# Shaping a Minibinder Against a Metallo-Hydrolase

A loop tyrosine, offering both an aromatic ring and a hydroxyl group, is the landmark of this site on an MBL fold metallo-hydrolase from Bacillales. An aspartate lies nearby, and the adjoining strands present a largely hydrophobic surface.

Target sequence: IAPSLPFIKRTLADAEELDVAGGLVVIHTPGHTEGHISLYHPMSKTLITGDAMLIRESTLQGPNPIQTPNLDQAYQSLARFAAFDIKRVICYHGGTYESGTLNEEIAQIVEMGPAK

Starting minibinder, 94 residues: QSPEEIARKRKAIRMLLAFLFINSESPNKKERRVGKKYHKKLKEARNDLPKALEVMREAMRELYKVLGDRFEIFQSAVNSDEDSSGGLFFKPAQ

The predicted pose of the binder on its target:
């Protein structure tokens, strides 16, 4: 018999450091939802963007405009990633993307903003 | 099962894969062992939804043994009906 896990919702604070995997940094990235977060893992220089970004046709992109109710807020949230040295992103849509220029690529996506 | 429910389950799998990858890079031996084992198993099963869900349940159980309450950041993503992304809740600063 597999044990059932308790269902627990917990509020996480922006910049909170979680004692998991040697440290995870919580980044509040609203836009898709008001409570949306991304997670940064310093030891592997990996950013789990969640729904803040996606990968389509091997190209890193900003938030999905159809599924992101507050698109302007979502693009503003991406600017917060500049504080971190990022060598890998993992998006909930499209998977993993690695690049030696990820910070510059993200900054350019932020600068360009939502299409139209 | 509805297409929406299937999509939510596939998203939960991708969220857990990301978390397992992070744990596979942990300096903590117990976290690293669980992360590496279940990242491999789930990645191999991901195109077989029933099998992937079974592996996901095993992985979540083993992660809970290692992390305890620290695992809560992903539980709402697996079981939430309130967020189309299945993401974690965040309370903004007042």
């Amino acid at each position: 018999i597999a044990p059932s896990l308790p269902f627990i919702k917990r509020t996480l604070a922006d910049a909170e450091e979680l004692d998991v995997a040697g440290g995870l940094v919580v980044i509040h990235t609203p836009g898709h939802t008001e409570g949306h977060i991304s997670l940064y893992h310093p030891m592997s220089k990996t950013l789990i963007t969640g729904d803040a970004m996606l990968i389509r046709e091997s190209t890193l992109q900003g938030p999905n405009p159809i599924q992101t109710p507050n698109l302007d807020q979502a693009y503003q949230s991406l600017a917060r990633f500049a504080a971190f040295d990022i060598k890998r992103v993992i998006c909930y849509h499209g998977g993993t993307y690695e690049s030696g220029t990820l910070n510059e690529e993200i900054a350019q996506i932020v600068e360009m903003g939502p299409a139209k | 099962q509805s297409p929406e429910e299937i999509a939510r389950k596939r998203k939960a799998i991708r969220m857990l894969l990301a978390f397992l990858f992070i744990n596979s890079e942990s300096p903590n031996k117990k976290e690293r062992r669980v992360g590496k084992k279940y990242h491999k198993k789930l990645k191999e099963a991901r195109n077989d939804l029933p099998k992937a869900l079974e592996v996901m349940r095993e992985a979540m159980r083993e992660l809970y043994k290692v992390l305890g309450d620290r695992f809560e950041i992903f539980q709402s993503a697996v079981n939430s009906d309130e967020d189309s992304s299945g993401g974690l809740f965040f309370k903004p600063a007042q």

Every structure and binding outcome described here is a computational prediction, with no measurement behind it.

The binder's first helix runs from that tyrosine and aspartate, target Y92 and D51, across target I90, I48 and T46. The following loop meets target A21 and G22, while binder helix 4 reaches target L18 and D19. Each variant makes replacements in the binder, starting from the best design so far.

## Variant 1: E25K

Binder E25, at the end of helix 1, rests against target S44. Reversing its charge is expected to make little difference, so the starting design stays. Lysine keeps the contact, which suggests that charge matters little here.

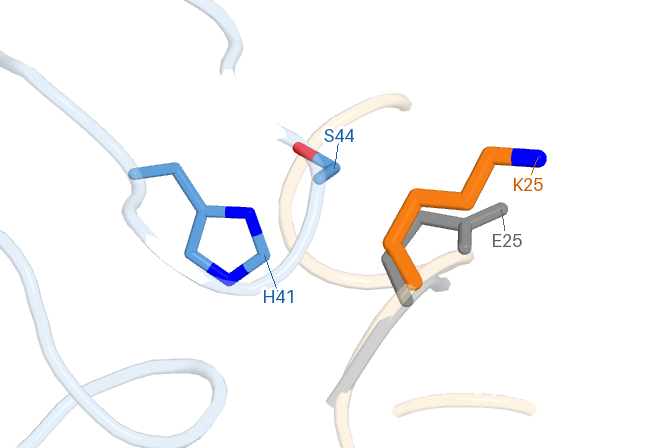
E25K, with the old side chain in gray, the new one in orange, and target H41 and S44 in blue. The close-ups each come from a single predicted structure, whose polar contacts are dashed; the description keeps to bonds found in a majority of the models.

## Variant 2: Q75E

In helix 4, binder Q75 grazes the target from L5 to I8. The predicted effect of glutamate is neutral, and it is not kept. The pose shifts and E75 finds no lasting partner, so the original light contact probably contributes little.

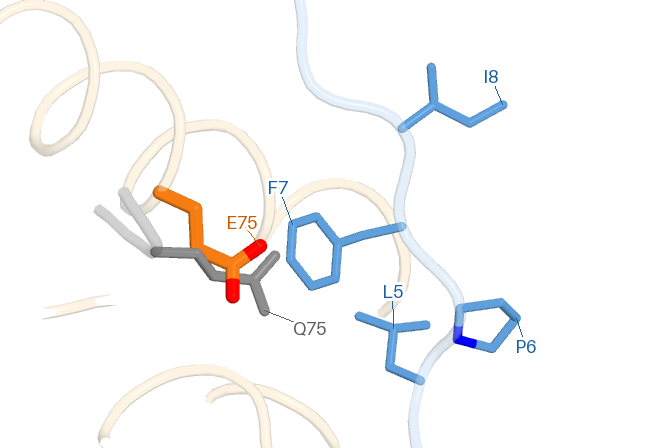
Q75E beside target L5, P6, F7 and I8.

## Variant 3: K11Q, Y64R and F71L

Binder K11, in helix 1, forms a salt bridge with target D51 and lies against target Y92. Binder Y64 in helix 3 has no regular partner, and F71 in helix 4 brushes target L5. Together the replacements are expected neither to help nor to hurt, and are dropped.

In a shifted pose, R64 and L71 make no sustained contact. Q11 still meets target Y92 and hydrogen-bonds to D51, so a neutral amide may be able to stand in for the charge.

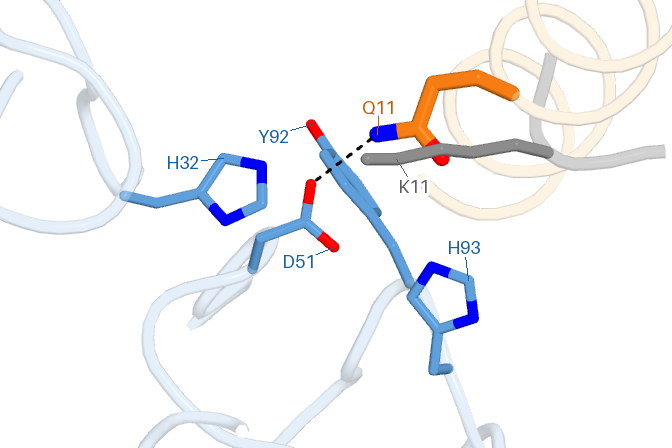
K11Q among target H32, D51, Y92 and H93.

## Variant 4: E25L, L67F and F90R

Binder E25 touches target S44, L67 in helix 3 leans on target V20, and F90 in the tail loop skims target T11. Predicted binding is about the same, and the starting design stands.

F67 keeps target V20, L25 only grazes its surroundings, and R90 has no stable partner. As the pose moves, binder M60 and R70 lose their packing against target L5 and D19, respectively. Those contacts may be dispensable, or the effects may cancel.

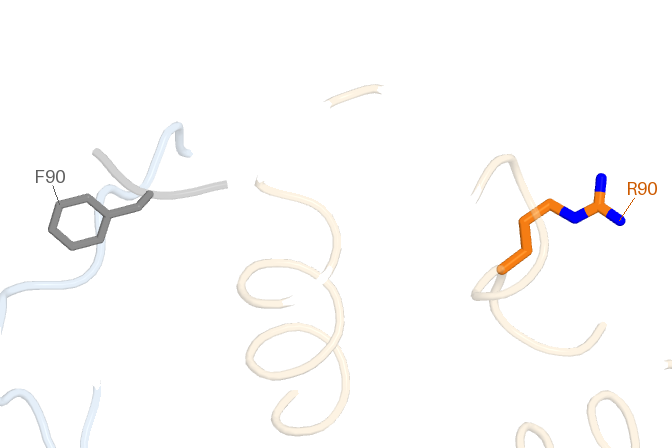
F90R, with the old binder overlaid on the new pose and no target residue close enough to draw.

## Variant 5: K11E

Glutamate replaces the binder lysine that pairs with target D51 and rests on Y92. This is expected to hurt greatly, and K11 is retained.

The pose shifts, and although E11 touches target Y92 and hydrogen-bonds to Y92 and H93, the salt bridge is gone. Repulsion from target D51 is the likely cause. Lysine and glutamine can both donate a hydrogen bond to that carboxylate, whereas glutamate brings a second negative charge.

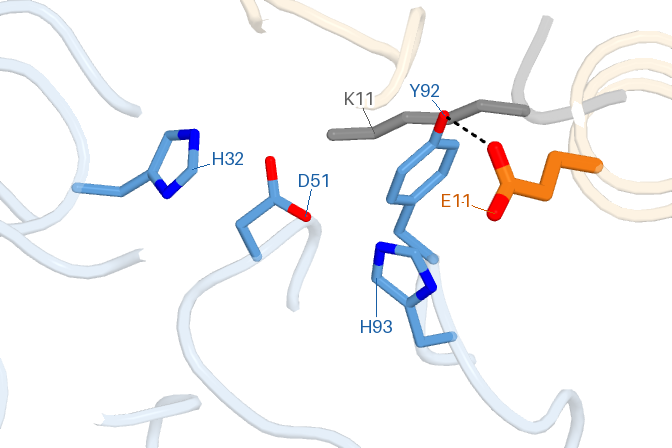
K11E with target H32, D51, Y92 and H93.

## Variant 6: N79T

Binder N79, in helix 4, lightly touches target F7. Threonine brings no expected gain or loss and is set aside. T79 holds no contact in the shifted pose, and binder M60 again leaves target L5, further evidence that this pairing is peripheral.

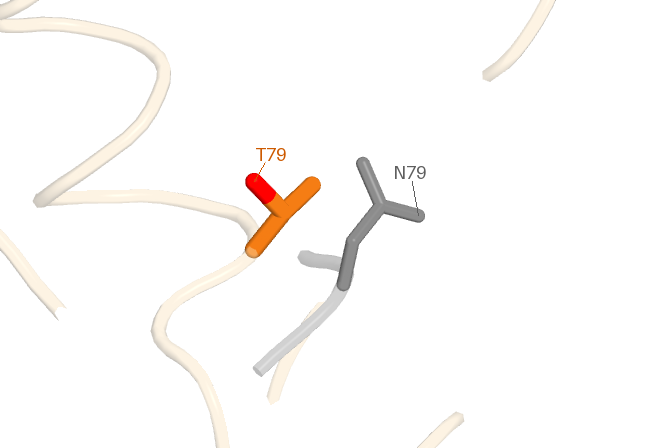
N79T, with the old binder superimposed on the new pose and no target residue within drawing range.

## Variant 7: S26N and F90M

Binder S26 sits against target A21 in the loop after helix 1, while F90 just reaches target T11. The pair is expected to hurt severely and is discarded.

No reliable bound arrangement emerges, so contacts cannot explain the result. Because position 90 accepts arginine in variant 4, suspicion falls on the larger side chain at 26, but neither replacement is tested alone.

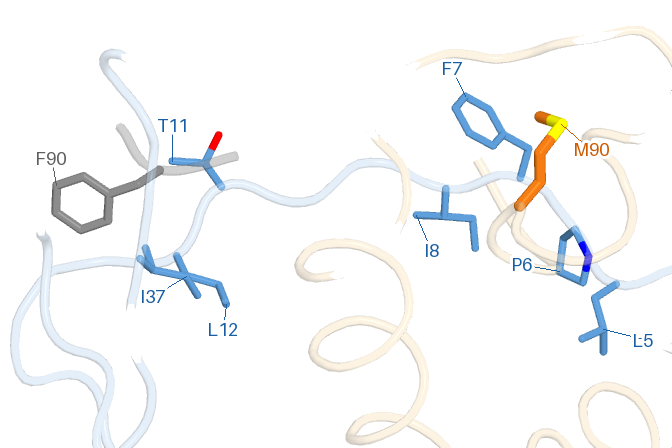
F90M, overlaid on the earlier design's pose, near target residues including F7, T11, L12 and I37.

## Variant 8: P27M and R61M

Binder P27 nestles against target A21, G22 and M43, whereas R61 in helix 3 makes no consistent contact. The two methionines are expected to hurt badly, and neither is kept.

Again the binder cannot be placed with confidence. Proline restricts the backbone, so its removal may loosen a loop that fits the target, although a contribution from R61M cannot be excluded.

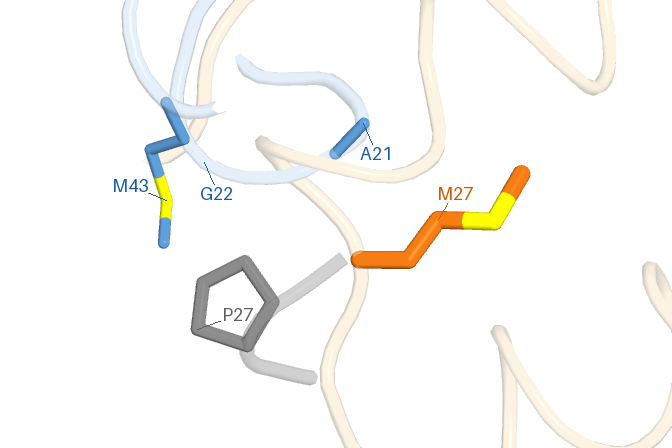
P27M, placed on the earlier design's pose, beside target A21, G22 and M43.

## Variant 9: I22V

From helix 1, binder I22 presses on target L24, H41, T46 and I48. Trimming it by one carbon is expected to help, and this becomes the best design so far.

V22 meets target A21, L24 and H41 in a shifted pose, while binder P27 loses target A21 and binder M60 loses target L5. Valine remains branched and hydrophobic, and its smaller size may let the helix settle more comfortably. The contacts alone do not account for the gain.

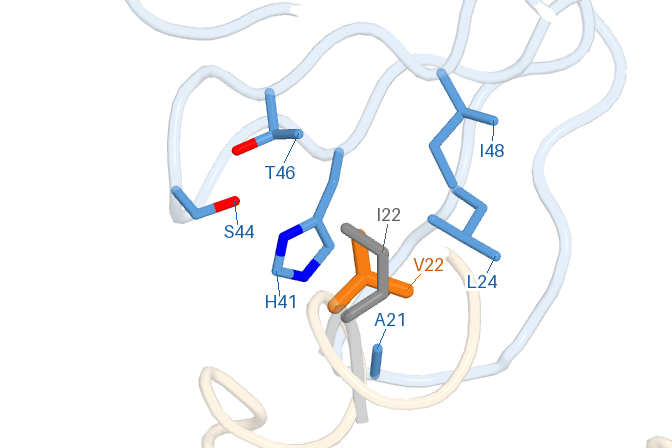
I22V among target A21, L24, H41, S44, T46 and I48.

## Variant 10: F21W, S80Q and D81S

Binder F21, in helix 1, covers target T46, R88 and I90. In helix 4, S80 brushes target K9 and D81 has no settled partner. The combination is expected to help, and all three replacements carry forward.

The pose shifts, and binder R14 stops packing against target Y92. The broader W21 ring adds target S44. Q80 lies against target T11, L12 and G35 and hydrogen-bonds to the L12 backbone. S81 touches target H36 and forms hydrogen bonds with T33 and the I37 backbone. Wider aromatic coverage and a better anchored helix 4 may both contribute, but their shares cannot be separated.

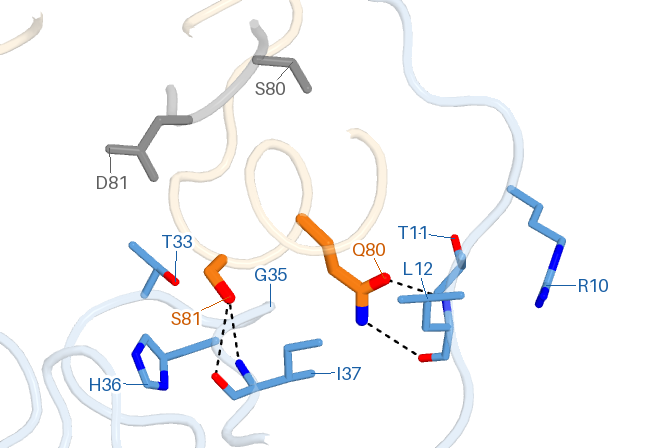
S80Q and D81S, with the old binder overlaid on the new pose, near target residues including T11, L12, T33, H36 and I37.

## Variant 11: N23F and E82D

Binder N23, in helix 1, only skims target V20 and A21, and E82, in the loop after helix 4, lies near the like charge of target D51. These replacements are also expected to help, giving a new best design so far.

F23 packs against target V20 and A21, a nonpolar patch that plausibly suits a ring better than an amide. D82 remains close to target D51. Elsewhere, binder A77 gains target L39, and binder Q80 adds packing and a backbone hydrogen bond with target I37. Binder V22 gives up target A21 and L24, and binder L67 leaves target V20. Either replacement could drive this rearrangement.

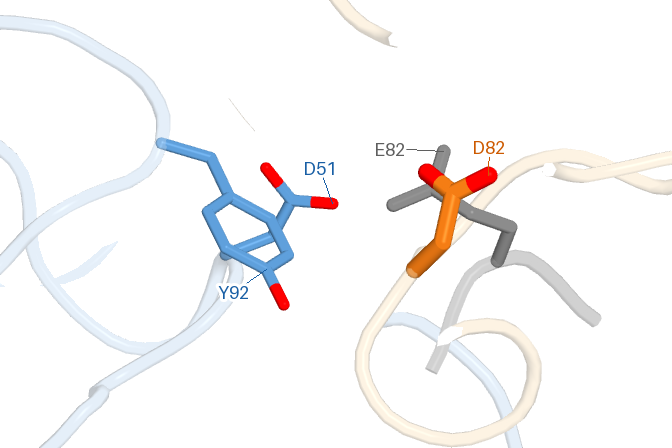
E82D near target D51 and Y92, with the old binder superimposed on the new pose.

## Variant 12: E25A

Binder E25 still rests on target S44. Cutting it back to alanine leaves predicted binding essentially unchanged, and glutamate stays. A25 makes only glancing contact with target H41, M43 and S44. With lysine and leucine also tolerated, this side chain appears to carry little of the interface.

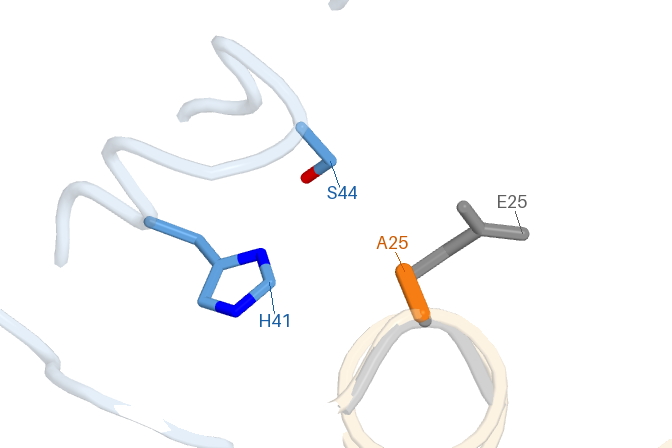
E25A beside target H41 and S44.

## Variant 13: F89Q and F90H

In the binder's tail, F89 leans on target F7 and F90 now has no regular partner. Replacing both is expected to have little effect, and the variant is not adopted. Neither new residue holds a contact, which suggests that these phenylalanines are not anchors.

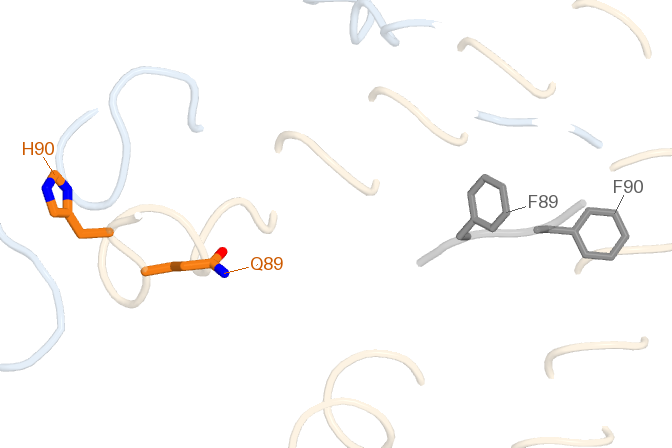
F89Q and F90H, with the old binder overlaid on the new pose and no target residue near enough to show.

## Variant 14: S76N

Binder S76, in helix 4, touches target L12. Asparagine is expected neither to help nor to hurt, so serine remains. N76 keeps that contact and adds a hydrogen bond to the backbone of target R10. The new bond may merely repay the cost of stripping water from the amide.

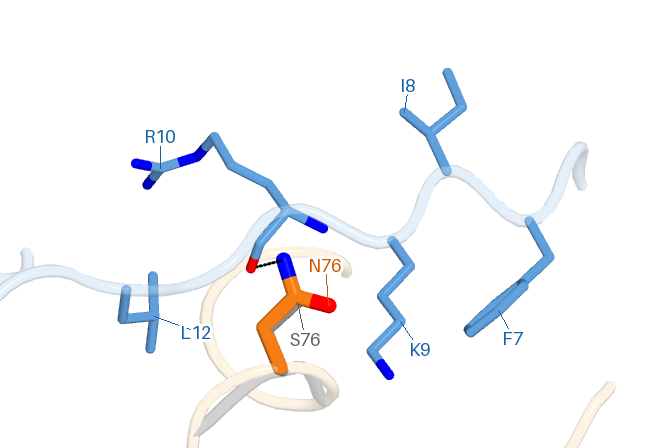
S76N with target F7, I8, K9, R10 and L12.

## Variant 15: M15F, V22W and Q80V

In helix 1, binder M15 meets target Y92 and V22 meets target H41 and I48. Binder Q80 engages target T11, L12 and I37. This set is expected to hurt sharply and is rejected.

F15 reaches target I90, C91 and Y92, and W22 spreads over target L24, H41, T46 and I48, hydrogen-bonding to S44. However, the pose shifts: binder K11 loses its salt bridge, binder A18 leaves target I48 and I90, and V80 retains only packing against target I37. The larger rings may lever helix 1 out of its seat while helix 4 loses hydrogen bonds, though no single replacement can be blamed.

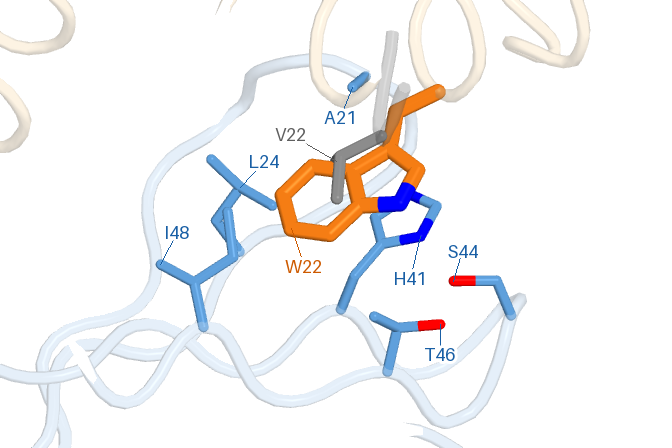
V22W among target A21, L24, H41, S44, T46 and I48.

## Variant 16: R70N, D82K and L88F

Binder R70, in helix 4, lies against target D19 and hydrogen-bonds to its backbone. Binder D82 sits near target D51, and L88 in the tail has no lasting contact. The expected result is a tie, so none of the replacements is kept.

N70 preserves both interactions, and F88 finds no partner. K82 touches target Y92, and binder S81 gains a backbone hydrogen bond with target D51. The contacts do not explain why removing a like charge brings no net benefit.

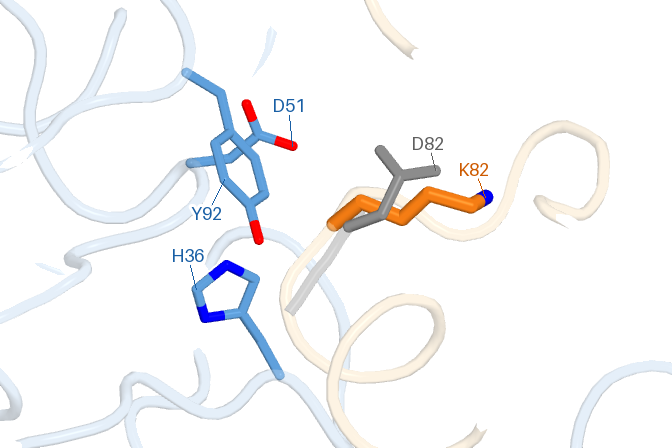
D82K beside target H36, D51 and Y92.

## What the target wants

The best design overall is variant 11, carrying F21W, I22V, N23F, S80Q, D81S and E82D. It is predicted to bind far better than the starting design, and its interface is modelled with confidence.

Final sequence: QSPEEIARKRKAIRMLLAFLWVFSESPNKKERRVGKKYHKKLKEARNDLPKALEVMREAMRELYKVLGDRFEIFQSAVNQSDDSSGGLFFKPAQ

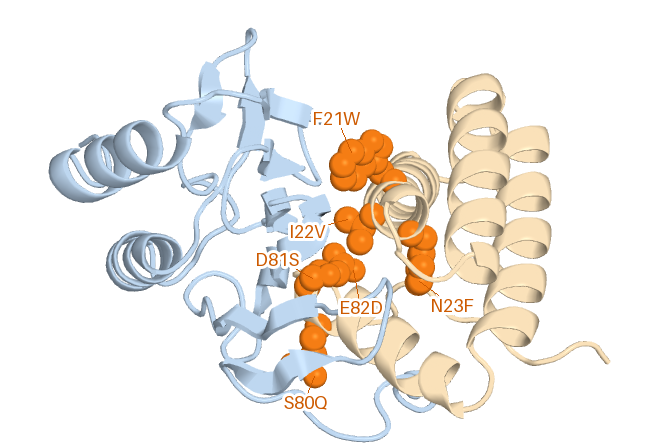
The final complex, with the target in pale blue, the binder in pale orange and side chains that differ from the start as orange spheres.

Along binder helix 1, the predictions favor hydrophobic side chains of matched size: small A18 and V22 over target I48, broad W21 across target T46, R88 and I90, and F23 on target V20 and A21. Near target D51 and Y92, they favor a hydrogen-bond donor at binder position 11, either lysine or apparently glutamine. On helix 4, they favor neutral polar Q80 and S81, which hydrogen-bond to target L12, H36, I37 and Y92. Support for binder positions 21, 23, 80 and 81 comes only from combined replacements.

The clearest thing to avoid is an acid at binder position 11. Combined replacements also argue against disturbing the binder's S26–P27 loop, or adding bulk at 15 and 22 while giving up Q80. Binder positions 25, 75, 79 and 89 appear tolerant. Overall, the predictions favor keeping both contacting helices seated over adding contacts at any one side chain.